User: The target is a core-binding (CB) domain-containing protein from Bacillales.

Target sequence: MQKKSDFENWLNNSTSLSSSTISKYSGAINTMSKELSNYSYIEGSLYNLTDPGEIEGKLRKYLSIPEYCEKDRRGNRMYSNALKYYIAYSKELGSVLRNN

Starting nanobody, numbered sequentially along the chain: QVQLQESGGGLVQAGGSLRLSCAVSGIDVSASNMYWYRQAPGKQRELVAIIFTFDLKNYADSAKGRFTISRDNTKNTVYLQMDNLKPEDTAVYYCNARAGGRDYWGQGTQVTVSS

Co-folded model of the target and the binder:
């Protein structure tokens, strides 16, 4: 819940997306979370992930499932675009870059 | 150390074109979210254009159809092509990078559009 609203706030403050599109994208992350969890590709929500590379890996997993690849195509890339924006958001997340 | 330096501003007649450049060092523009903002005298700084990873692009309503954001990863440089310029586009234009919870800003480049 808090991670979803943080993402929505970021979309509102950092992009030109409409409020309708923001709601669709933030909701799509929850839908994809349930779908991936049913395949045991994640535990819980995609909103728990903060590493851009790990999130990108989940995007590839999602689109590797024919049912979800087709759903994304029918939905004008709504699901893949939602997760791409979440990856962009994760690249702006702060304060954890102390190791390297 | 991350550094951004804008260039390409100047004086242009209405209807004309300018291309702004933002040369970046210290981070890869290919892996970063890159923003253009502008600020006219007496106004708040406002978003103009964004290029995110996966080449996702956003434009403010005032820029749509006239401005194009792009990047050249080999030069580590972001561009703002501004066409059909109007006096209302007169402002200082700023390049901004957001990475790892930090904001990085250039010094700005002045664009002045005369009628």
């Amino acid at each position: 819940m808090q991670k979803k609203s943080d993402f929505e706030n970021w979309l509102n403050n950092s992009t030109s997306l409409s409020s309708s599109t923001i709601s669709k994208y933030s909701g799509a992350i929850n839908t994809m979370s349930k779908e991936l969890s049913n395949y045991s590709y994640i535990e819980g929500s995609l909103y728990n992930l903060t590493d851009p590379g790990e999130i990108e890996g989940k995007l590839r997993k999602y689109l590797s499932i024919p049912e979800y690849c087709e759903k994304d195509r029918r939905g004008n890339r709504m699901y893949s675009n939602a997760l791409k924006y979440y990856i962009a958001y994760s690249k702006e997340l702060g304060s954890v870059l102390r190791n390297n | 150390q991350v550094q951004l330096q804008e260039s390409g501003g100047g004086l242009v007649q209405a209807g004309g074109s300018l291309r702004l450049s933002c040369a970046v060092s210290g981070i890869d523009v290919s892996a970063s979210n890159m923003y253009w903002y502008r600020q006219a005298p007496g106004k708040q700084r406002e978003l103009v254009a964004i290029i995110f990873t996966f080449d996702l692009k956003n434009y403010a309503d005032s820029a749509k159809g006239r401005f194009t954001i792009s990047r050249d990863n080999t030069k580590n440089t972001v561009y703002l092509q501004m066409d059909n310029l109007k006096p209302e586009d007169t402002a200082v234009y700023y390049c901004n990078a957001r990475a790892g919870g930090r904001d990085y800003w250039g010094q700005g480049t002045q664009v002045t559009v005369s009628s």

Model: All structures and binding effects discussed here are computed predictions, not measurements.

User: The first candidate is T53→V. Is it worth keeping for binding purposes?

Model: No, predicted binding declines sharply. T53, in the binder's CDR2, rests against target K91, whereas the valine variant has no reliable bound arrangement. Valine is similar in size, with a methyl replacing the hydroxyl, and the contacts don't explain so large a loss. The starting design remains the incumbent.

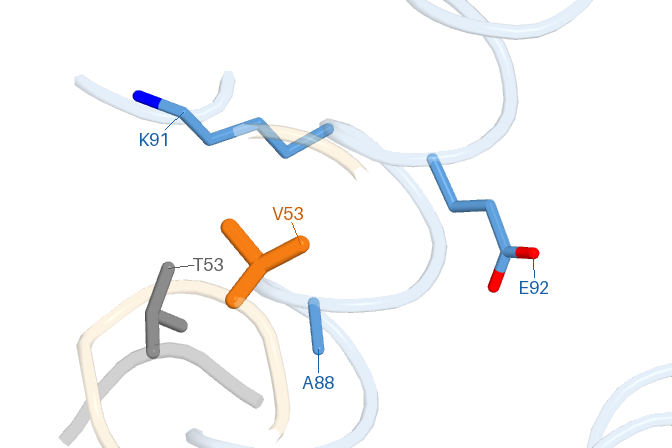
T53→V with target A88, K91 and E92; close-ups show the old side chain in gray, the new in orange and target residues in blue. Here and below, any dashes link polar atoms that lie close in one sampled model; a bond that most other predictions lack is treated as absent in the text.

User: Categorise S32→V/R98→K: affinity-enhancing, affinity-reducing or affinity-neutral.

Model: Affinity-enhancing, by prediction. Binder position 32, in CDR1, has no lasting contact with the target as either serine or valine. In CDR3, lysine lies against target E92 as arginine does, keeping a positive charge beside the acid. The contacts reveal no cause for the gain, and neither mutation can be credited alone. Both enter the incumbent.

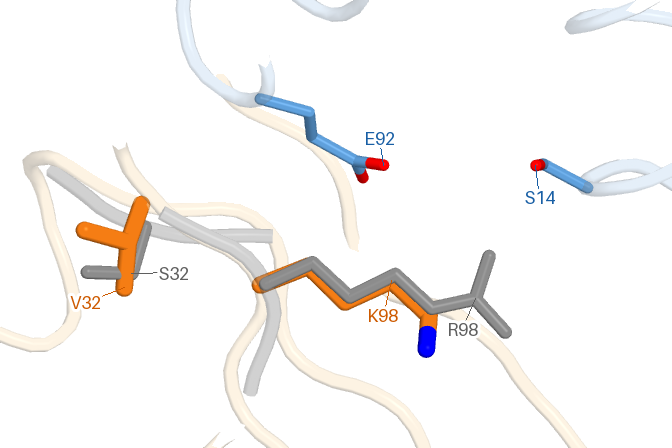
S32→V/R98→K, with target S14 and E92.

User: What does G101→H do to binding?

Model: It is predicted to impair binding. G101, in CDR3, forms backbone-to-backbone hydrogen bonds with target E92 and L93. Histidine loses these and only grazes target E92, G94 and S95. A new bond from the backbone of binder Y59 to target S16 does not compensate. The close backbone approach may depend on having no side chain here, and G101 stays.

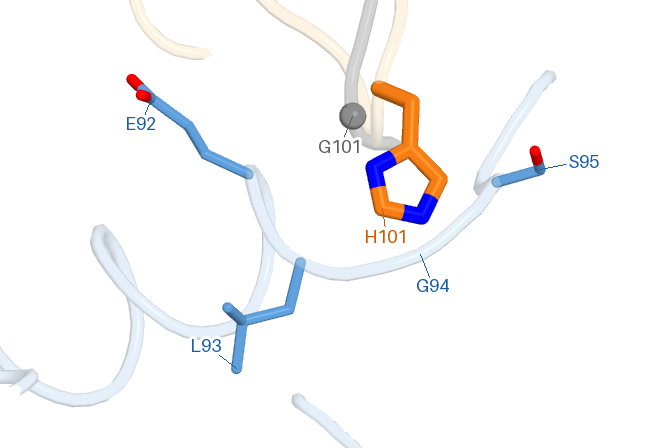
G101→H, with target E92, L93, G94 and S95.

User: True or false: compared with the incumbent, N33→H/F54→A changes binding very little.

Model: False; modelled binding deteriorates greatly. N33, in CDR1, hydrogen-bonds to target E92 and the backbone of A88, while F54, in CDR2, lies against target E56, K84 and I87. With one polar side chain enlarged and an aromatic ring removed, no convincing complex emerges. Either mutation could be responsible, and neither is kept.

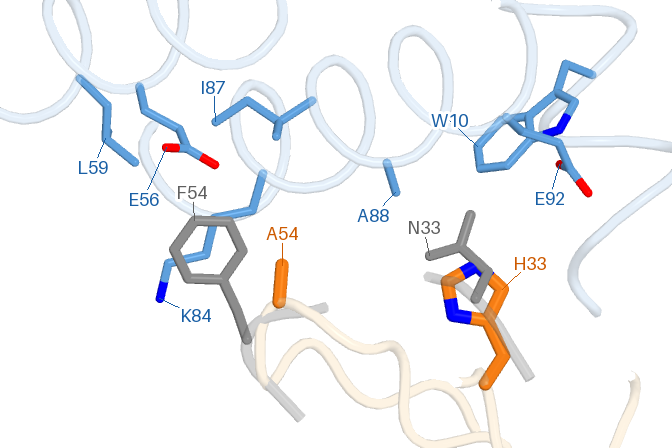
N33→H/F54→A, with target residues including E56, K84, I87, A88 and E92.

User: True or false: N33→H alone makes the nanobody a weaker binder.

Model: True, it is expected to become much weaker. Even with F54 present, the binder finds no dependable placement. Histidine can form hydrogen bonds, but its ring probably cannot reproduce the way asparagine bridges target A88 and E92. This mutation is enough to account for the previous loss, leaving the effect of F54→A unknown. N33 stays.

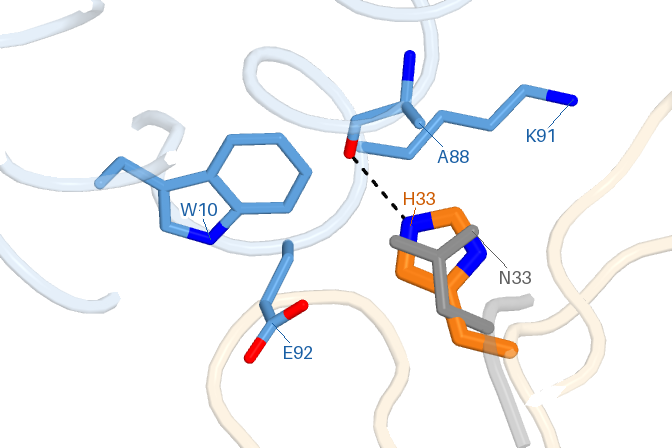
N33→H, with target W10, A88, K91 and E92.

User: Would F52→L be worth adopting?

Model: Yes, predicted binding improves. F52, in CDR2, touches target W10, T15, Y85 and A88. Leucine keeps Y85 and A88, while binder L47 and I50 now reach target T15 and binder T53 reaches A88. A smaller side chain that is still hydrophobic may let its neighbours settle closer. L52 joins the incumbent.

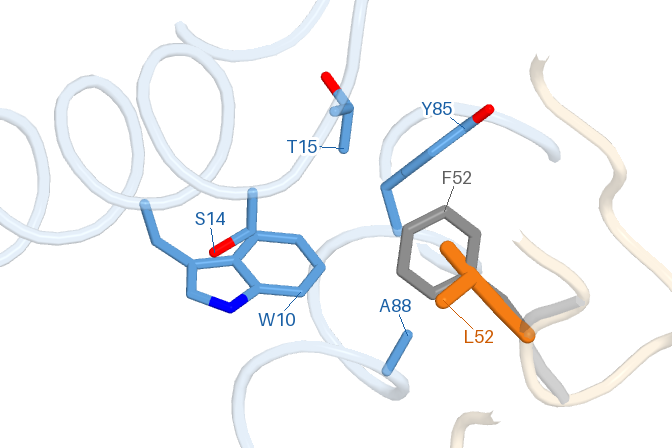
F52→L, with target W10, S14, T15, Y85 and A88.

User: How would you categorise T53→V on this incumbent?

Model: Affinity-neutral in the prediction. T53 here sits against target A88 and K91 and hydrogen-bonds to K91. Valine keeps the packing and gives up the bond, so the hydroxyl seems dispensable in this setting. The same mutation is very costly in the starting design, which suggests its effect depends on the surrounding residues. With nothing gained, T53 stays.

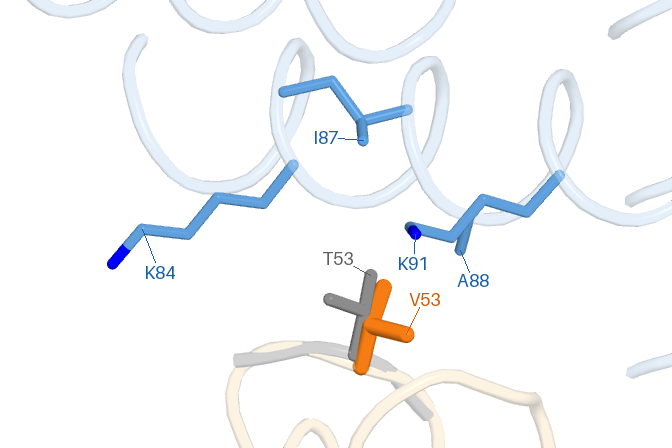
T53→V, with target K84, I87, A88 and K91.

User: Explain what N33→P does to binding.

Model: It severely impairs predicted binding, and the bound position becomes uncertain. Proline has no side-chain amide to make asparagine's hydrogen bonds to target E92 and the A88 backbone, and it may also distort CDR1. As with histidine, losing that bridge is a plausible cause. The incumbent is unchanged.

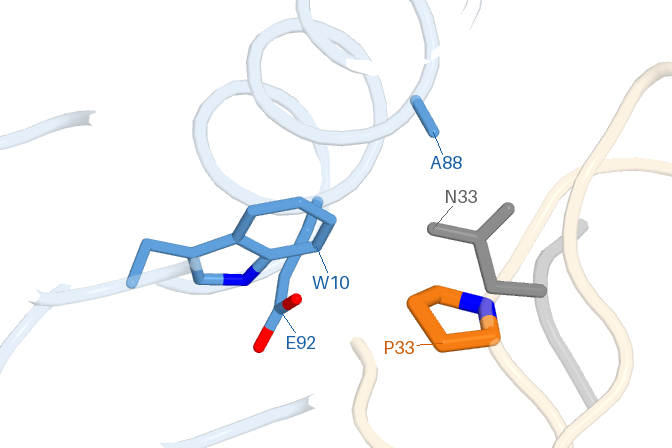
N33→P, with target W10, A88 and E92.

User: True or false: G100→A makes very little difference to binding.

Model: True, as modelled. Binder position 100, in CDR3, hydrogen-bonds through its backbone to the backbone of target K91, and alanine does this as glycine does. Binder T53 also picks up a contact with target I87, without evident benefit. The added methyl appears harmless, but it is not carried forward.

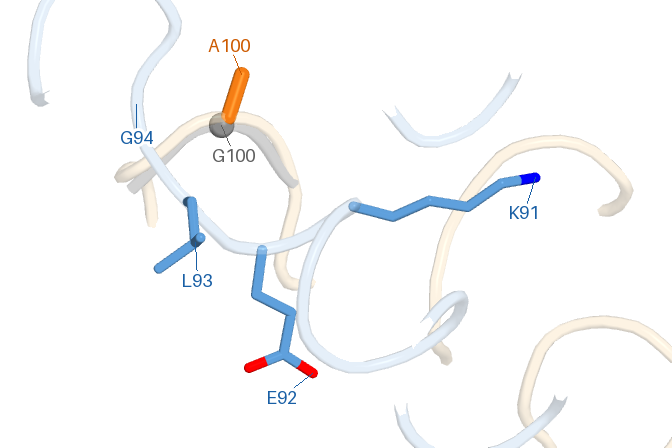
G100→A, with target K91, E92, L93 and G94.

User: True or false: Y35→S weakens the binder.

Model: True, its computed binding is weaker. Y35, in CDR1, lies against target S14 and E92 and hydrogen-bonds to E92. Serine also has a hydroxyl but is apparently too short, and holds no stable contact. Binder L47 and I50 lose target T15, though binder N58 gains it and L52 reaches target W10. Y35 is retained.

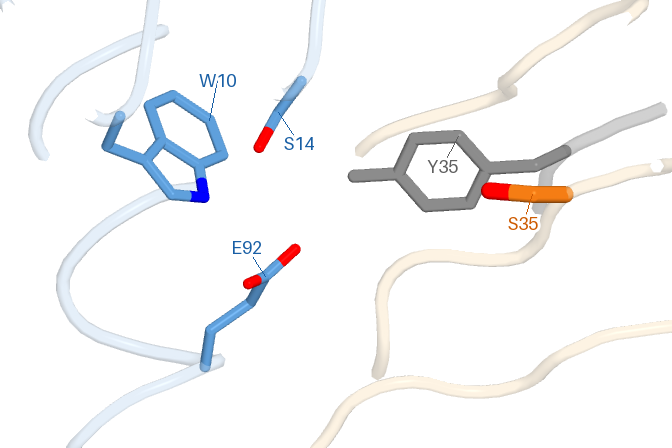
Y35→S, with target W10, S14 and E92.

User: Is G101→N worth keeping?

Model: No, binding is predicted to decline. The incumbent's backbone hydrogen bond from G101 to target E92 disappears, and asparagine merely brushes target L93, G94 and S95. Two different side chains now give the same result, suggesting that the loop needs glycine's small size or its unusual backbone freedom. G101 remains.

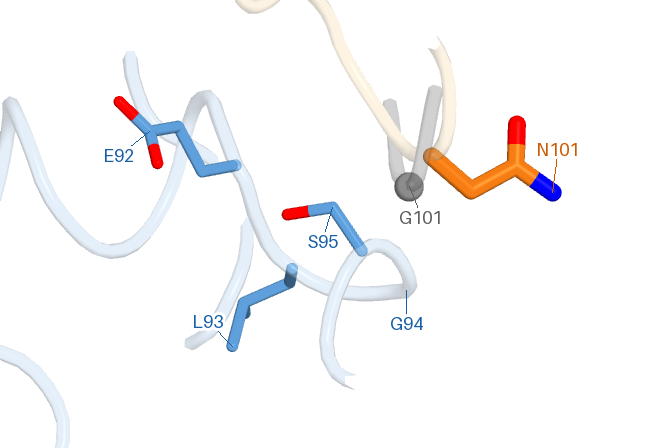
G101→N, with target E92, L93, G94 and S95.

User: Which affinity category does T53→W fall into?

Model: Affinity-reducing, by a large predicted margin. Tryptophan keeps contact with target A88 and K91 and extends to E56 and I87, but the hydrogen bond to K91 goes and binder F54 loses I87. Valine sheds that bond harmlessly in this same incumbent, so crowding by the large ring is the likelier cause. Touching more of the target need not mean fitting it better. T53 stays.

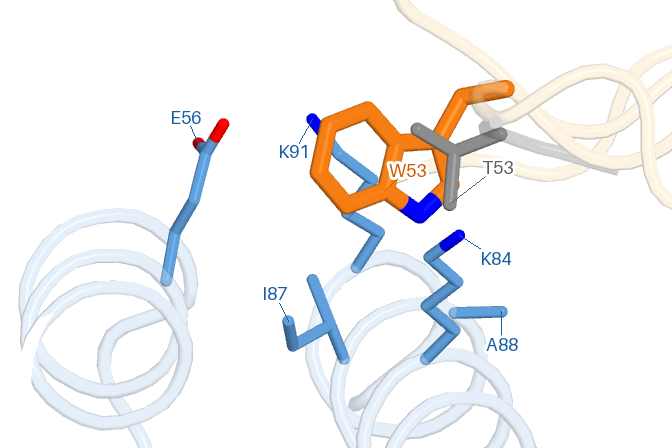
T53→W, with target E56, K84, I87, A88 and K91.

User: What is the effect of G100→Y on binding?

Model: It leaves predicted binding about the same. Tyrosine preserves the backbone hydrogen bond to target K91, and its ring adds no lasting contact. Taken with alanine, this suggests that binder position 100 contributes through its main chain and has room for a side chain, unlike position 101. The incumbent keeps G100.

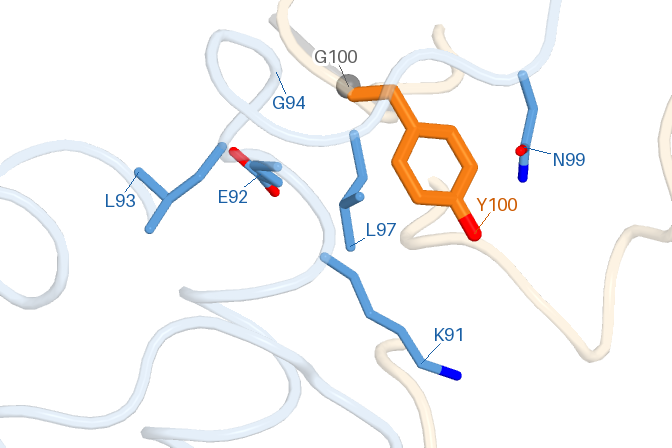
G100→Y, with target residues including K91, E92, L93 and G94.

User: True or false: L56→S/Y59→R hardly changes binding.

Model: False; predicted binding falls steeply, with no trustworthy bound structure. In the binder's CDR2, L56 nestles against target K84 and Y85, and the backbone of Y59 hydrogen-bonds to target S16. Serine removes hydrophobic surface, while arginine adds a charge and could shift the backbone. Their effects cannot be separated, and both are dropped.

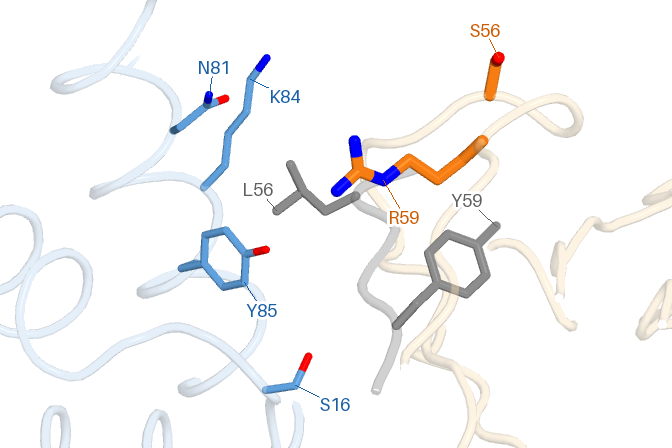
L56→S/Y59→R laid onto the incumbent's pose, with target S16, N81, K84 and Y85.

User: True or false: the nanobody binds more weakly with N58→T.

Model: True, according to the prediction. N58, in CDR2, hydrogen-bonds to both the backbone and side chain of target S16 and touches L17. Threonine makes only glancing contact with target T15, S16, L17 and Y85. It is polar too, but probably lacks the reach and the paired donor and acceptor of an amide. N58 is kept.

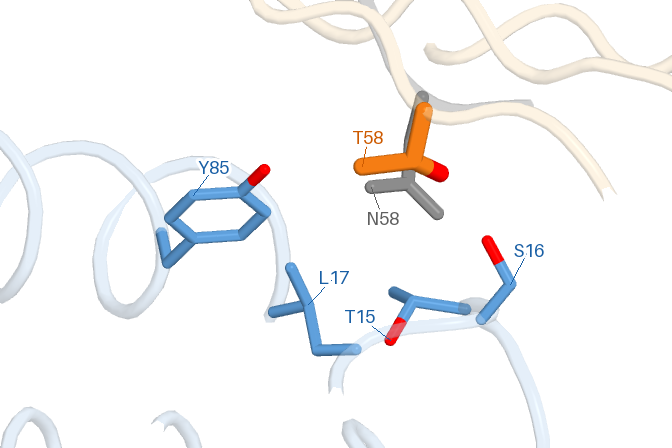
N58→T, with target T15, S16, L17 and Y85.

User: Would adopting Y35→I help binding?

Model: No, expected binding drops heavily, and no well-defined complex is found. Isoleucine offers hydrophobic bulk but cannot replace tyrosine's hydrogen bond to target E92, and its branched shape may fit poorly beside target S14. Since serine also fares worse, the position seems to need both the ring's length and the hydroxyl at its tip. Y35 remains.

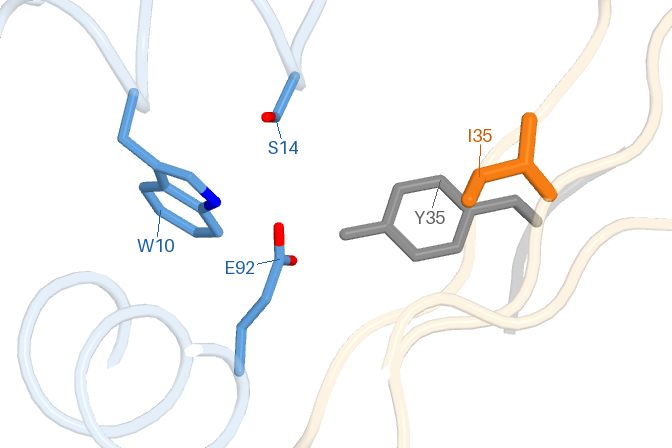
Y35→I, with target W10, S14 and E92.

User: Categorise N58→F by its effect on affinity.

Model: Strongly affinity-reducing, as computed. Phenylalanine covers target T15, S16, L17 and Y85 but forfeits the hydrogen bonds to S16. The surroundings also shift: binder L47 and I50 lose target T15 and T53 loses A88, while I50 gains S14 and L52 gains W10. This target loop appears to need a well-matched polar partner more than extra packing. N58 stays.

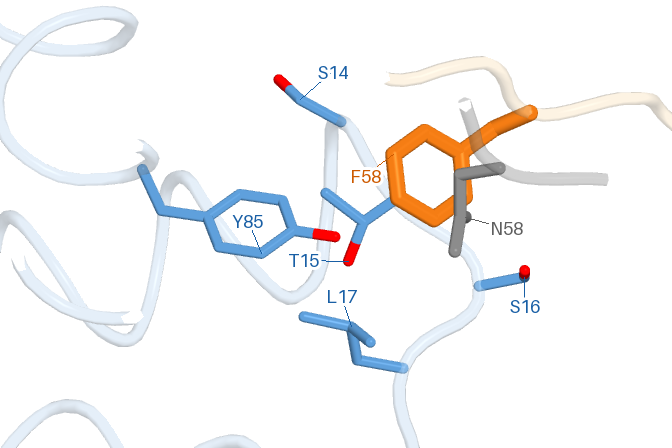
N58→F, with target S14, T15, S16, L17 and Y85.

User: Explain how I50→T affects binding.

Model: It enhances predicted binding. I50, in CDR2, simply leans on target T15, whereas threonine hydrogen-bonds to the backbone of target S14. Binder framework residue L47 also gains contact with S14, T53 with target I87, and N58 with T15. A smaller branched side chain bearing a hydroxyl likely suits the exposed backbone at this helix end. T50 enters the incumbent.

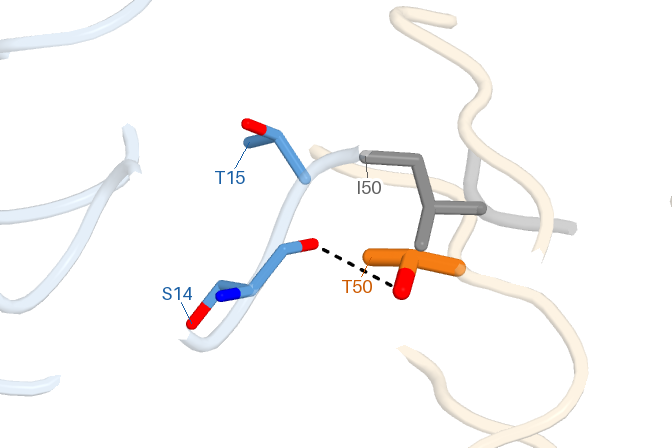
I50→T, with target S14 and T15.

User: True or false: against the incumbent, N33→I/G100→H alters binding very little.

Model: False; modelled binding deteriorates greatly. Isoleucine trades N33's hydrogen bonds to target A88 and E92 for contact with W10, and the backbone of H100 bonds to target S95 instead of K91. Binder L47 loses target S14, and T53 loses I87 and A88. Earlier candidates make position 33 the likelier cause, but neither mutation is tested alone. Both are discarded.

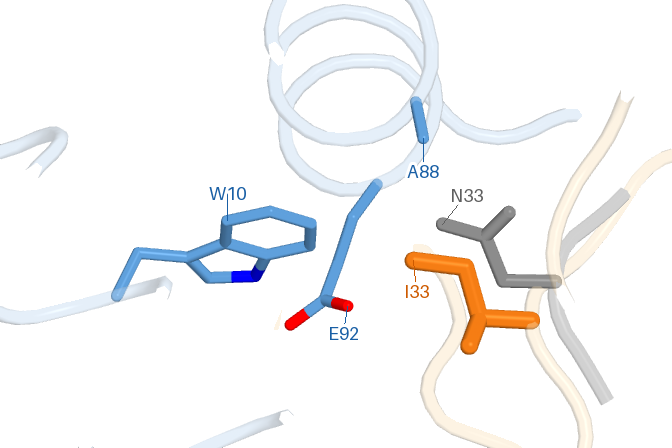
N33→I, with target W10, A88 and E92.

User: Which design is best overall?

Model: The one carrying S32→V/I50→T/F52→L/R98→K. It is predicted to bind far better than the starting nanobody, with a confidently modelled interface.

Final sequence: QVQLQESGGGLVQAGGSLRLSCAVSGIDVSAVNMYWYRQAPGKQRELVATILTFDLKNYADSAKGRFTISRDNTKNTVYLQMDNLKPEDTAVYYCNAKAGGRDYWGQGTQVTVSS

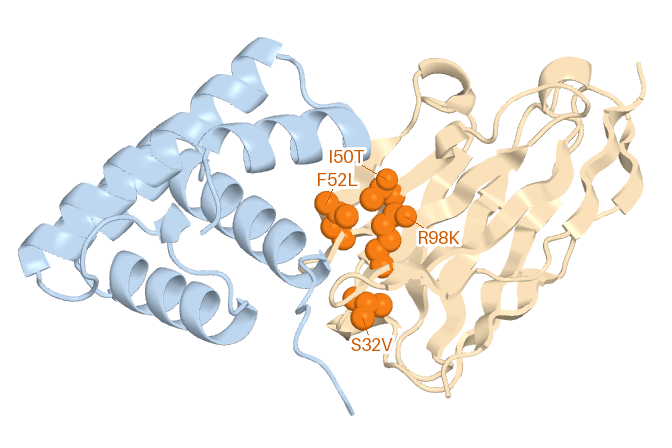
The whole final complex, with the target in pale blue, the binder in pale orange and the side chains that differ from the start as orange spheres.

User: What does this target want from a binder?

Model: The predictions favor precisely placed polar groups around a hydrophobic patch. On the target helix bearing A88 and E92, they favor binder N33 bridging those two residues and Y35 reaching E92. Binder K98 also lies against E92, though its benefit is seen only together with V32. Along target S14 to S16, they favor a small hydroxyl-bearing residue at binder position 50 and an asparagine at 58.

Between these sites, leucine is preferred to phenylalanine at binder position 52, against target W10, Y85 and A88. Position 53 suits a compact residue, with threonine the safer choice. Binder F54 and L56 cover the region around target K84, although neither is tested alone. CDR3 adds backbone bonds to target K91 and E92, with alanine or tyrosine tolerated at binder position 100 and glycine favored at 101.

The predictions argue against replacing the binder's hydrogen-bonding side chains at 33, 35 and 58, putting a large ring at 53, or adding a side chain at 101. Extra contact is unlikely to help when it costs a well-placed hydrogen bond or crowds a neighbour.